Minibinder variants against the ascorbate-specific PTS system EIIB component

The target was the ascorbate-specific PTS system EIIB component of Shigella dysenteriae serotype 1.

Target sequence: MTVRILAVCGNGQGSSMIMKMKVDQFLTQSNIDHTVNSCAVGEYKSELSGADIIIASTHMAGEITVTGNKYVVGVRNMLSPADFGPKLLKVIKEHFPQDVK

Starting binder sequence: SRRRLIRRLRRLLRSRRFRRYLRGLARDDEFSPELRRVLRAILRNAGSAAFARPVLRLNAEDADTMASAVAVFARANGLPQ

The predicted pose of the binder on its target:
């Protein structure tokens, strides 16, 4: 079982891959079975079918609409594990406990 | 370590492709204003040892972000970690 994370960014040119690396490192260190992908905010709808949790800055999170068993997490700083980490773990432990090792 | 980051940056700053990559990061709104200022300072000083001073002044989180940025570039370009 693997929780699928989608990091949505606002067309940032280099930050999407850095965000992906930081989220991946954080969840690995937290012993969570996961995958991580990223996309621009204009492309997120085509990526939703492969995602369980969508993480985005607070501003962009308000533009993201989901259906089904999916969760949108708005964070202040996508590049700060101290910011995104607790928020991400709360959703994972509450809704995807089977992916916690 | 901060020293390892500075050593990698010194080598990479010789590359026009790497400097272009950093210029793109300096315009990226996902980065803090402080980190963007440091990126610009690094670029202004790319030809001298003076680039290291702004790197030494980064807080721990921003230094880690910078190290991650270097790792992403290295991986994308087939360079050693």
């Amino acid at each position: 079982m693997t929780v699928r994370i989608l990091a949505v960014c606002g067309n940032g040119q280099g930050s999407s891959m850095i965000m992906k690396m930081k989220v991946d490192q954080f969840l690995t260190q937290s012993n969570i079975d996961h995958t991580v992908n990223s996309c621009a905010v204009g492309e997120y709808k085509s990526e939703l079918s492969g995602a369980d949790i969508i993480i985005a800055s607070t501003h962009m999170a308000g533009e993201i609409t989901v259906t089904g068993n999916k969760y949108v997490v708005g964070v202040r700083n996508m590049l700060s594990p101290a910011d995104f980490g607790p928020k991400l773990l709360k959703v994972i432990k509450e809704h995807f406990p089977q992916d916690v090792k | 370590s901060r020293r390892r980051l500075i050593r990698r940056l010194r080598r990479l700053l010789r590359s026009r492709r790497f400097r272009r990559y950093l210029r793109g990061l300096a315009r990226d709104d996902e980065f803090s204003p402080e980190l963007r200022r440091v990126l610009r300072a690094i670029l202004r000083n790319a030809g001298s040892a003076a680039f290291a001073r702004p790197v030494l002044r980064l807080n721990a989180e921003d230094a880690d972000t910078m190290a991650s940025a270097v790792a992403v570039f290295a991986r994308a370009n087939g360079l050693p970690q």

All structures and binding outcomes described here were predicted by computation, and none was measured in an experiment.

1. The first candidate made edits E30V and T65Y in the starting binder, the initial baseline. Loop residue E30 had rested against target S15 and M19, while T65, in helix 5, had hydrogen-bonded to target K22. The pair appeared highly detrimental to predicted binding. V30 touched target M19 and L79, and Y65 reached target N77, L79 and S80 but made no hydrogen bond to K22. Binder D28 also lost its bond to the target S15 backbone, so the new contacts probably did not repay those displaced.

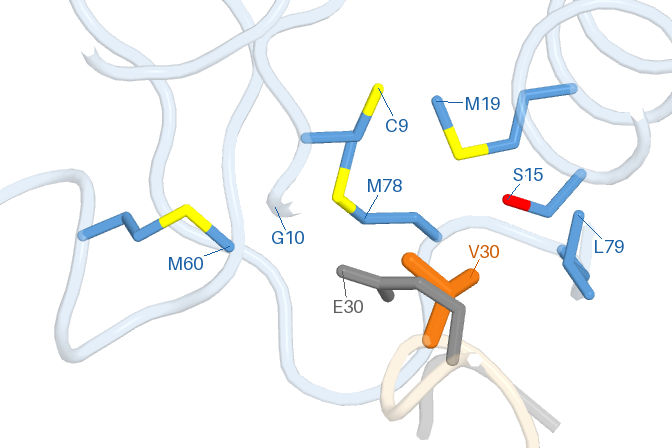
E30V near target S15, M19 and L79, with the old side chain gray, the new one orange and target residues blue. Here and below, any dashes link polar atoms that lie close in one sampled model; the text goes by what most predictions agree on, which may be fewer bonds.

2. L25Y, E30R and D64W came next. Besides E30, they replaced a helix 2 leucine lying against target G14 and I18 and a helix 5 aspartate salt-bridged to target K22. Predicted affinity for this variant went down sharply. The binder could not be placed reliably. Added bulk and removal of the charge partner for K22 were plausible causes.

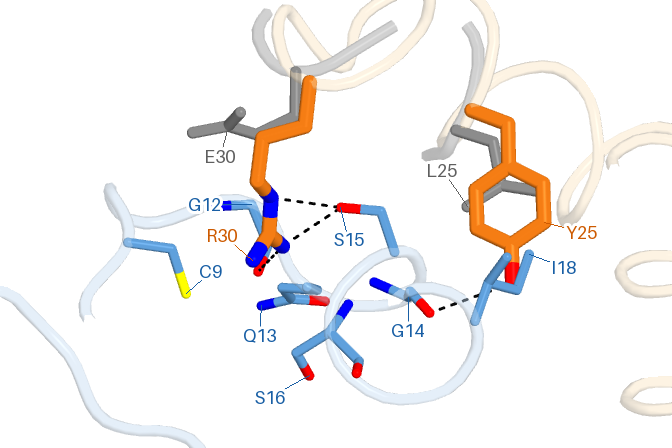
E30R and L25Y near target G14, S15 and I18.

3. D28Q and E30I altered the loop, where D28 had hydrogen-bonded to the side chain and backbone of target S15, the serine also touched by E30. The computed verdict was neutral, and the baseline stood. Q28 kept the side-chain bond, and I30 met target N11 and L79. New packing may have offset the missing backbone bond.

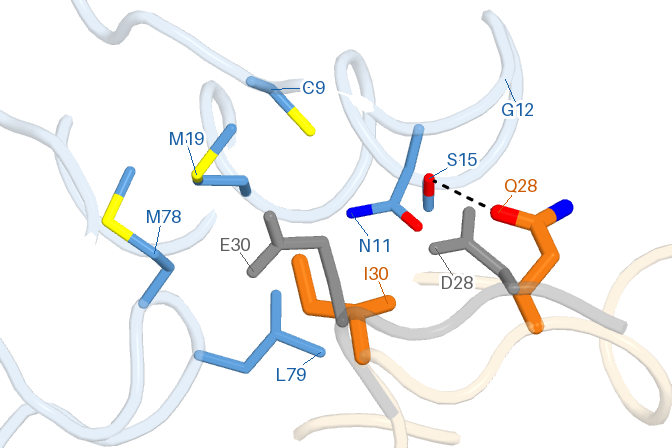
E30I and D28Q near target N11, S15 and L79.

4. This candidate combined F31L, M66L and A71R. Loop residue F31 had touched target S15, I18 and L79; in helix 5, A71 had touched target M21, and M66 had no lasting partner. With these edits introduced, predicted affinity rose, and the candidate became the baseline. L31 retained only target L79, R71 stayed against M21, and L66 remained out of contact. These contacts did not explain the gain, and no edit could be credited separately.

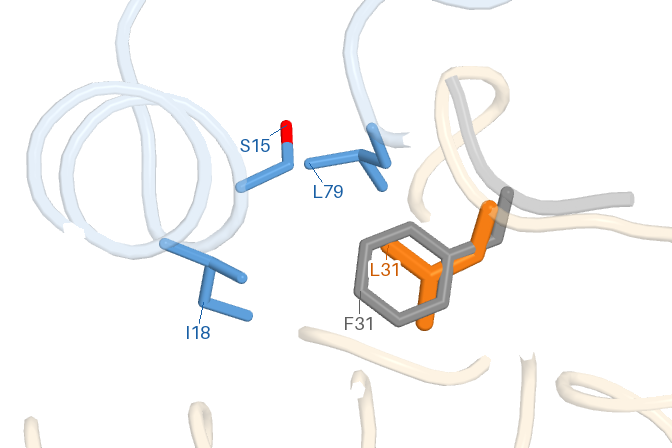
F31L near target S15, I18 and L79.

5. F51W and S68T followed. F51, in helix 4, had made no persistent target contact, while S68, in helix 5, had only grazed target I18, M21 and K22. The edits appeared beneficial to predicted binding, and both were carried forward. W51 stayed off the interface, but T68 settled against those same target residues. Threonine's extra methyl group probably filled space beside their nonpolar atoms, although an indirect contribution from W51 remained possible.

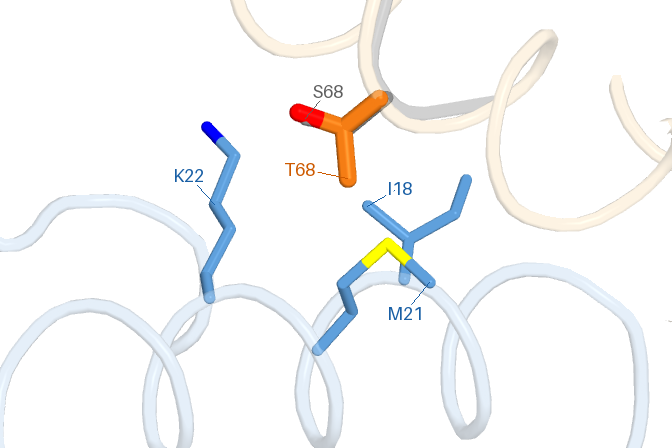
S68T near target I18, M21 and K22.

6. E61L and R71Q both lay in helix 5, where E61 had hydrogen-bonded to target S80 and R71 had leaned on target M21. Predicted affinity went up, making this candidate the baseline. L61 touched S80 without a hydrogen bond, while Q71 kept M21 and formed a bond to target Q25. The gain may have come from that pairing of amides, from removing a charge that was costly to shield from water, or from both.

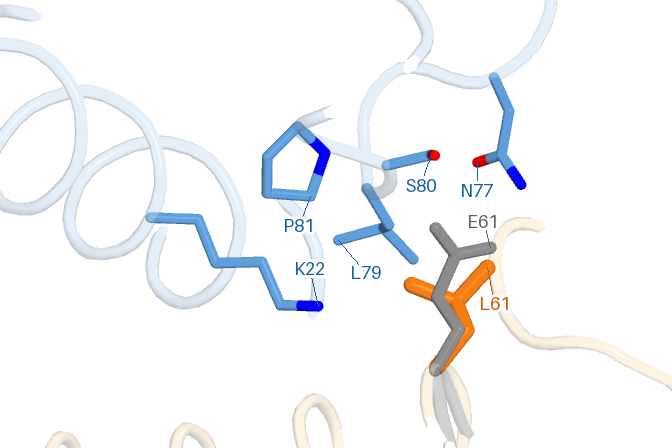
E61L near target N77, S80 and P81.

7. T68S and Q71A restored two starting residues. T68 had nestled against target I18, M21 and K22, and Q71 had engaged target M21 and Q25. The computed verdict was a loss. S68 only brushed its neighbours, and A71 kept M21 but could not bond to Q25. The smaller side chains seemed to leave this target helix less well covered.

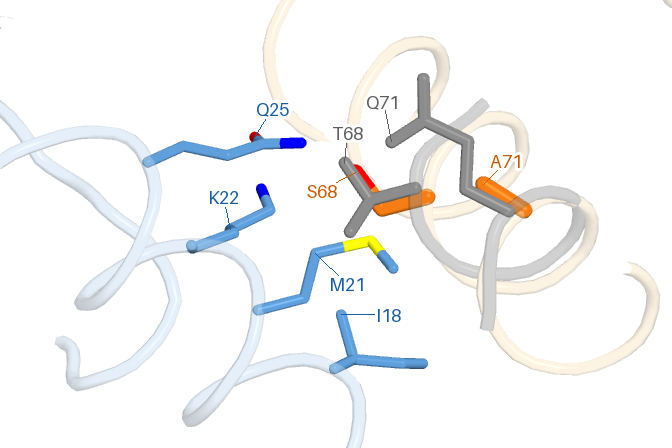
T68S and Q71A near target I18, M21, K22 and Q25.

8. L61D and Q71R replaced the leucine against target S80 and the glutamine against target M21 and Q25. With both introduced, modelled affinity fell slightly. D61 added a hydrogen bond to S80, while R71 bonded to Q25 but left M21. Reduced nonpolar packing may have narrowly outweighed the extra bond.

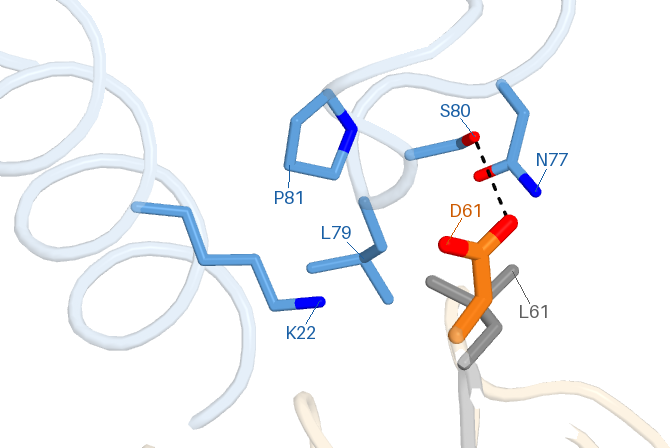
L61D near target N77, S80 and P81.

9. D28N, T68A and V72Y were made together. D28 had bonded to target S15, T68 had covered target I18, M21 and K22, and V72, in helix 5, had covered target M17, I18 and M21. The set appeared strongly detrimental to predicted binding. The binder shifted: N28 left S15, A68 met target M21 and Q25, and Y72 met target M21 and D24. A large ring in place of valine, combined with a weaker loop attachment, may have unseated it.

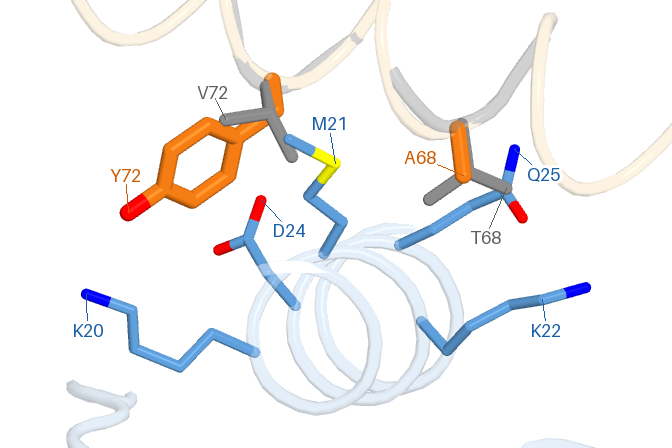
T68A and V72Y near target M21, D24 and Q25, with the old binder superimposed on the new pose.

10. E30H, T65Q and Q71I changed the binder's partners for target S15, K22 and Q25, respectively. Predicted affinity dropped steeply. H30 turned to target C9, M19 and M78, Q65 touched target L79, and I71 retained target M21. The hydrogen bonds from positions 65 and 71 disappeared, as did binder V72's contact with target I18, and these losses probably outweighed the new packing.

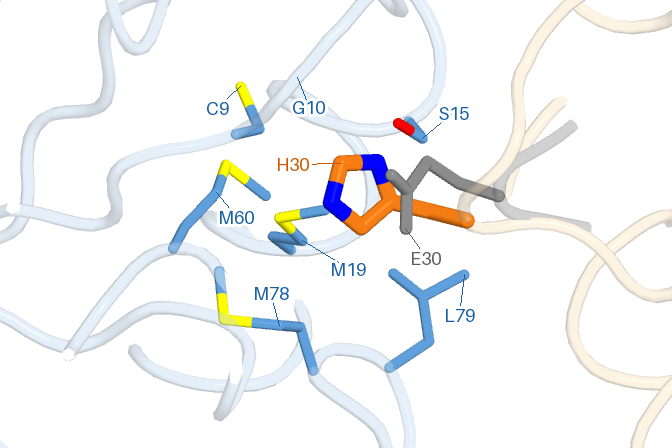
E30H near target C9, S15, M19 and M78.

11. T65W, A69V and V72L enlarged side chains along helix 5. T65 had bonded to target K22, A69 had touched target I18, and V72 had lain across target M17, I18 and M21. The computed verdict was a heavy loss. No dependable binding arrangement emerged, perhaps because this closely fitted face had little spare room.

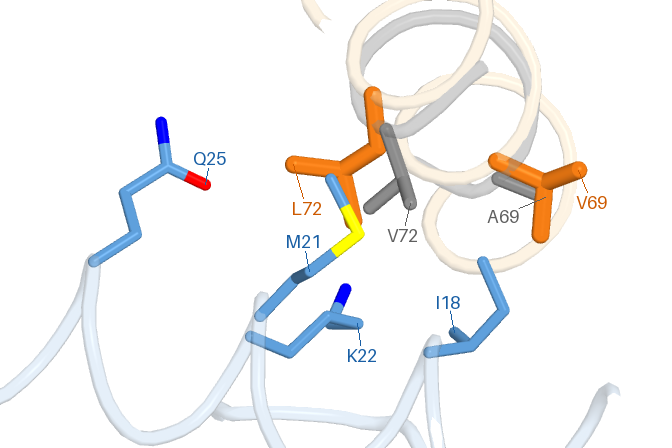
V72L and A69V near target I18, M21 and K22, with the old binder superimposed on the new pose.

12. D28T and T65V replaced the hydrogen-bonding partners of target S15 and K22. With both introduced, predicted affinity fell a long way. T28 scarcely reached target Q13 and S15, and V65 touched target L79. Binder E30 picked up bonds to target G10 and S15 without rescuing the candidate. Since valine resembles threonine in size but lacks its hydroxyl, lost polar contacts seemed a likelier cause than crowding.

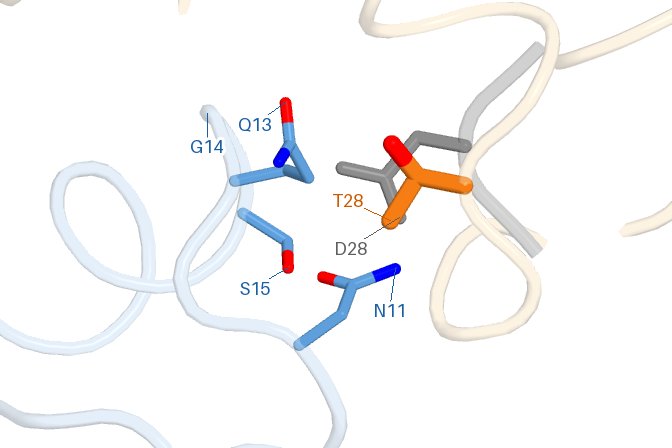
D28T near target Q13, G14 and S15.

13. L61D and Q71R were tried again, now with A63F. L61 had touched target S80 and Q71 target M21 and Q25, whereas A63, in the same helix, had no regular partner. The combination appeared detrimental to predicted binding. D61 and R71 bonded as in candidate 8, and F63 stayed off the target. The somewhat clearer loss suggested a cost from A63F that direct contacts did not explain.

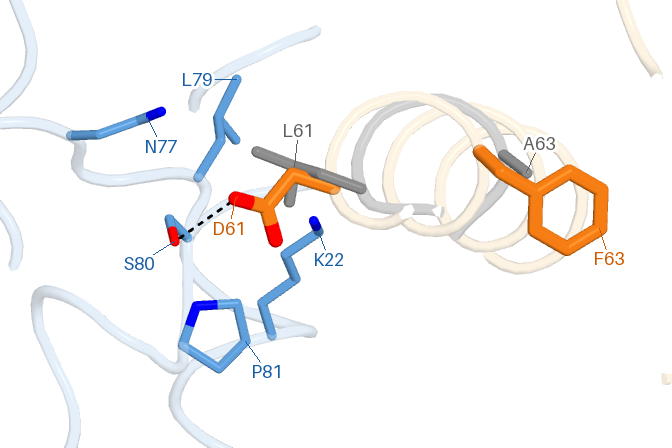
L61D and A63F, with target N77, S80 and P81.

14. L61E and R75Q changed the leucine against target S80 and a helix 5 arginine that had skimmed target M21. Predicted affinity went down. E61 hydrogen-bonded to target N77 and S80, while Q75 remained marginal. As with aspartate, the bonds may not have repaid the cost of drawing a carboxylate out of water, though R75Q could have contributed.

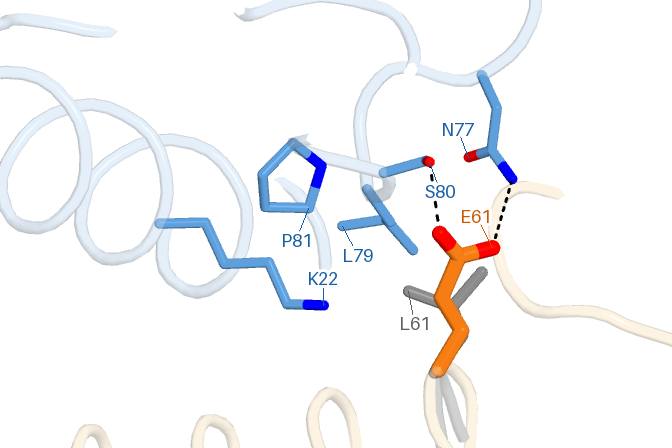
L61E near target N77, L79 and S80.

15. V72M and R75F replaced the valine on target M17, I18 and M21 and the arginine at the edge of M21. The computed verdict was a large loss. M72 kept the same neighbours, F75 made no lasting contact, and binder Q71 lost its bond to target Q25. The longer methionine may have disturbed the fit between the helices, although its effect was not isolated.

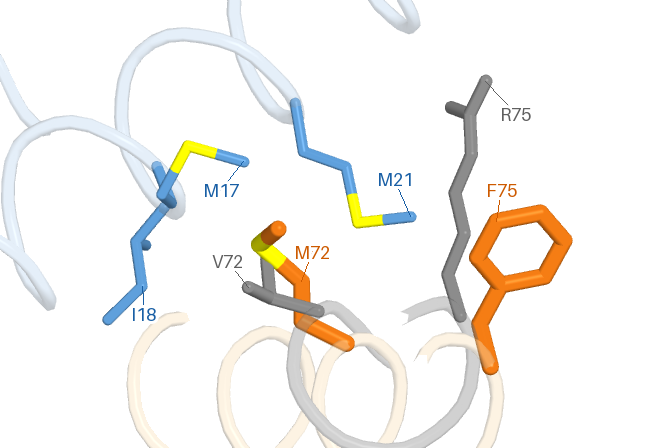
V72M and R75F, with target M17, I18 and M21.

16. T65W and V72I altered the threonine bonded to target K22 and the valine against target M17, I18 and M21. With these introduced, modelled affinity fell sharply. The prediction gave no trustworthy placement from which to read contacts. Tryptophan was the more drastic change and had also featured in candidate 11, but isoleucine's extra carbon could not be assumed harmless.

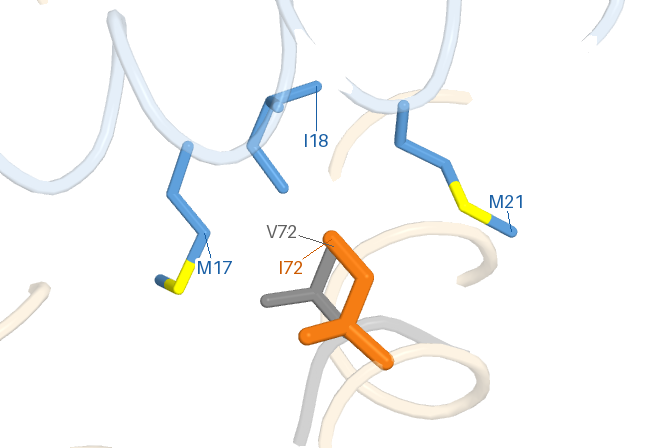
V72I near target M17, I18 and M21.

17. R16A accompanied L61E in this candidate. R16, in helix 2, had no sustained target contact, and L61 had rested on target S80. The pair appeared detrimental to predicted binding. A16 remained out of contact, E61 bonded to S80, and binder D28 gained bonds to the backbone of target Q13 and G14. Another loss despite added hydrogen bonds supported a preference for leucine over an acid at position 61, though that position was never edited alone.

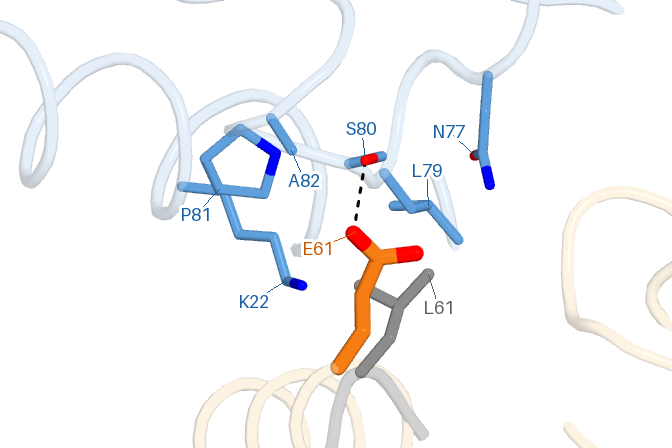
L61E near target S80, P81 and A82.

18. D28F and T68Y placed aromatic rings where aspartate had bonded to target S15 and threonine had fitted against target I18, M21 and K22. Predicted affinity went down greatly. The binder's position was too uncertain to assign contacts. Phenylalanine could not supply aspartate's hydrogen bonds, and tyrosine was probably too large for threonine's space.

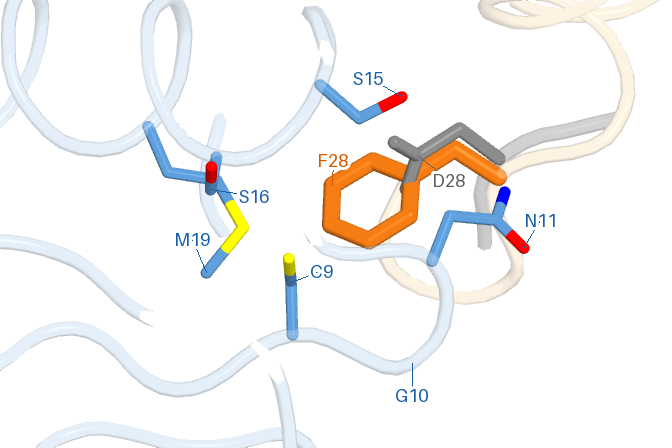
D28F near target N11, S15 and M19, with the old binder superimposed on the new pose.

The best design overall was candidate 6, which carried F31L, F51W, E61L, M66L, S68T and A71Q relative to the start. Its predicted binding was far better than the starting binder's, and its interface was modelled with confidence.

Final binder sequence: SRRRLIRRLRRLLRSRRFRRYLRGLARDDELSPELRRVLRAILRNAGSAAWARPVLRLNALDADTLATAVQVFARANGLPQ

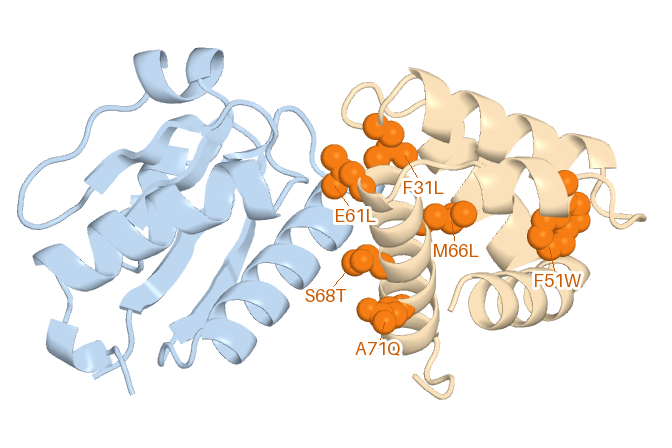
The final complex, with the target pale blue, the binder pale orange and side chains that differ from the start as orange spheres.

The predictions favored compact binder side chains against target M17, I18, M21 and K22, namely T68, A69 and V72, with binder L25 covering target G14 and I18. Around this patch they favored matched polar groups: binder D64 and T65 for target K22, binder Q71 for target Q25, and binder D28 for target S15, where glutamine was tolerated alongside E30I. Beside target S80, candidates with leucine at binder position 61 fared better than those with an acid. Because edits came in groups, each preference remained an inference. The changes to avoid were those that accompanied the largest predicted losses: extra bulk at binder positions 65, 68, 69 or 72, and removal of the polar partners of target S15 and K22.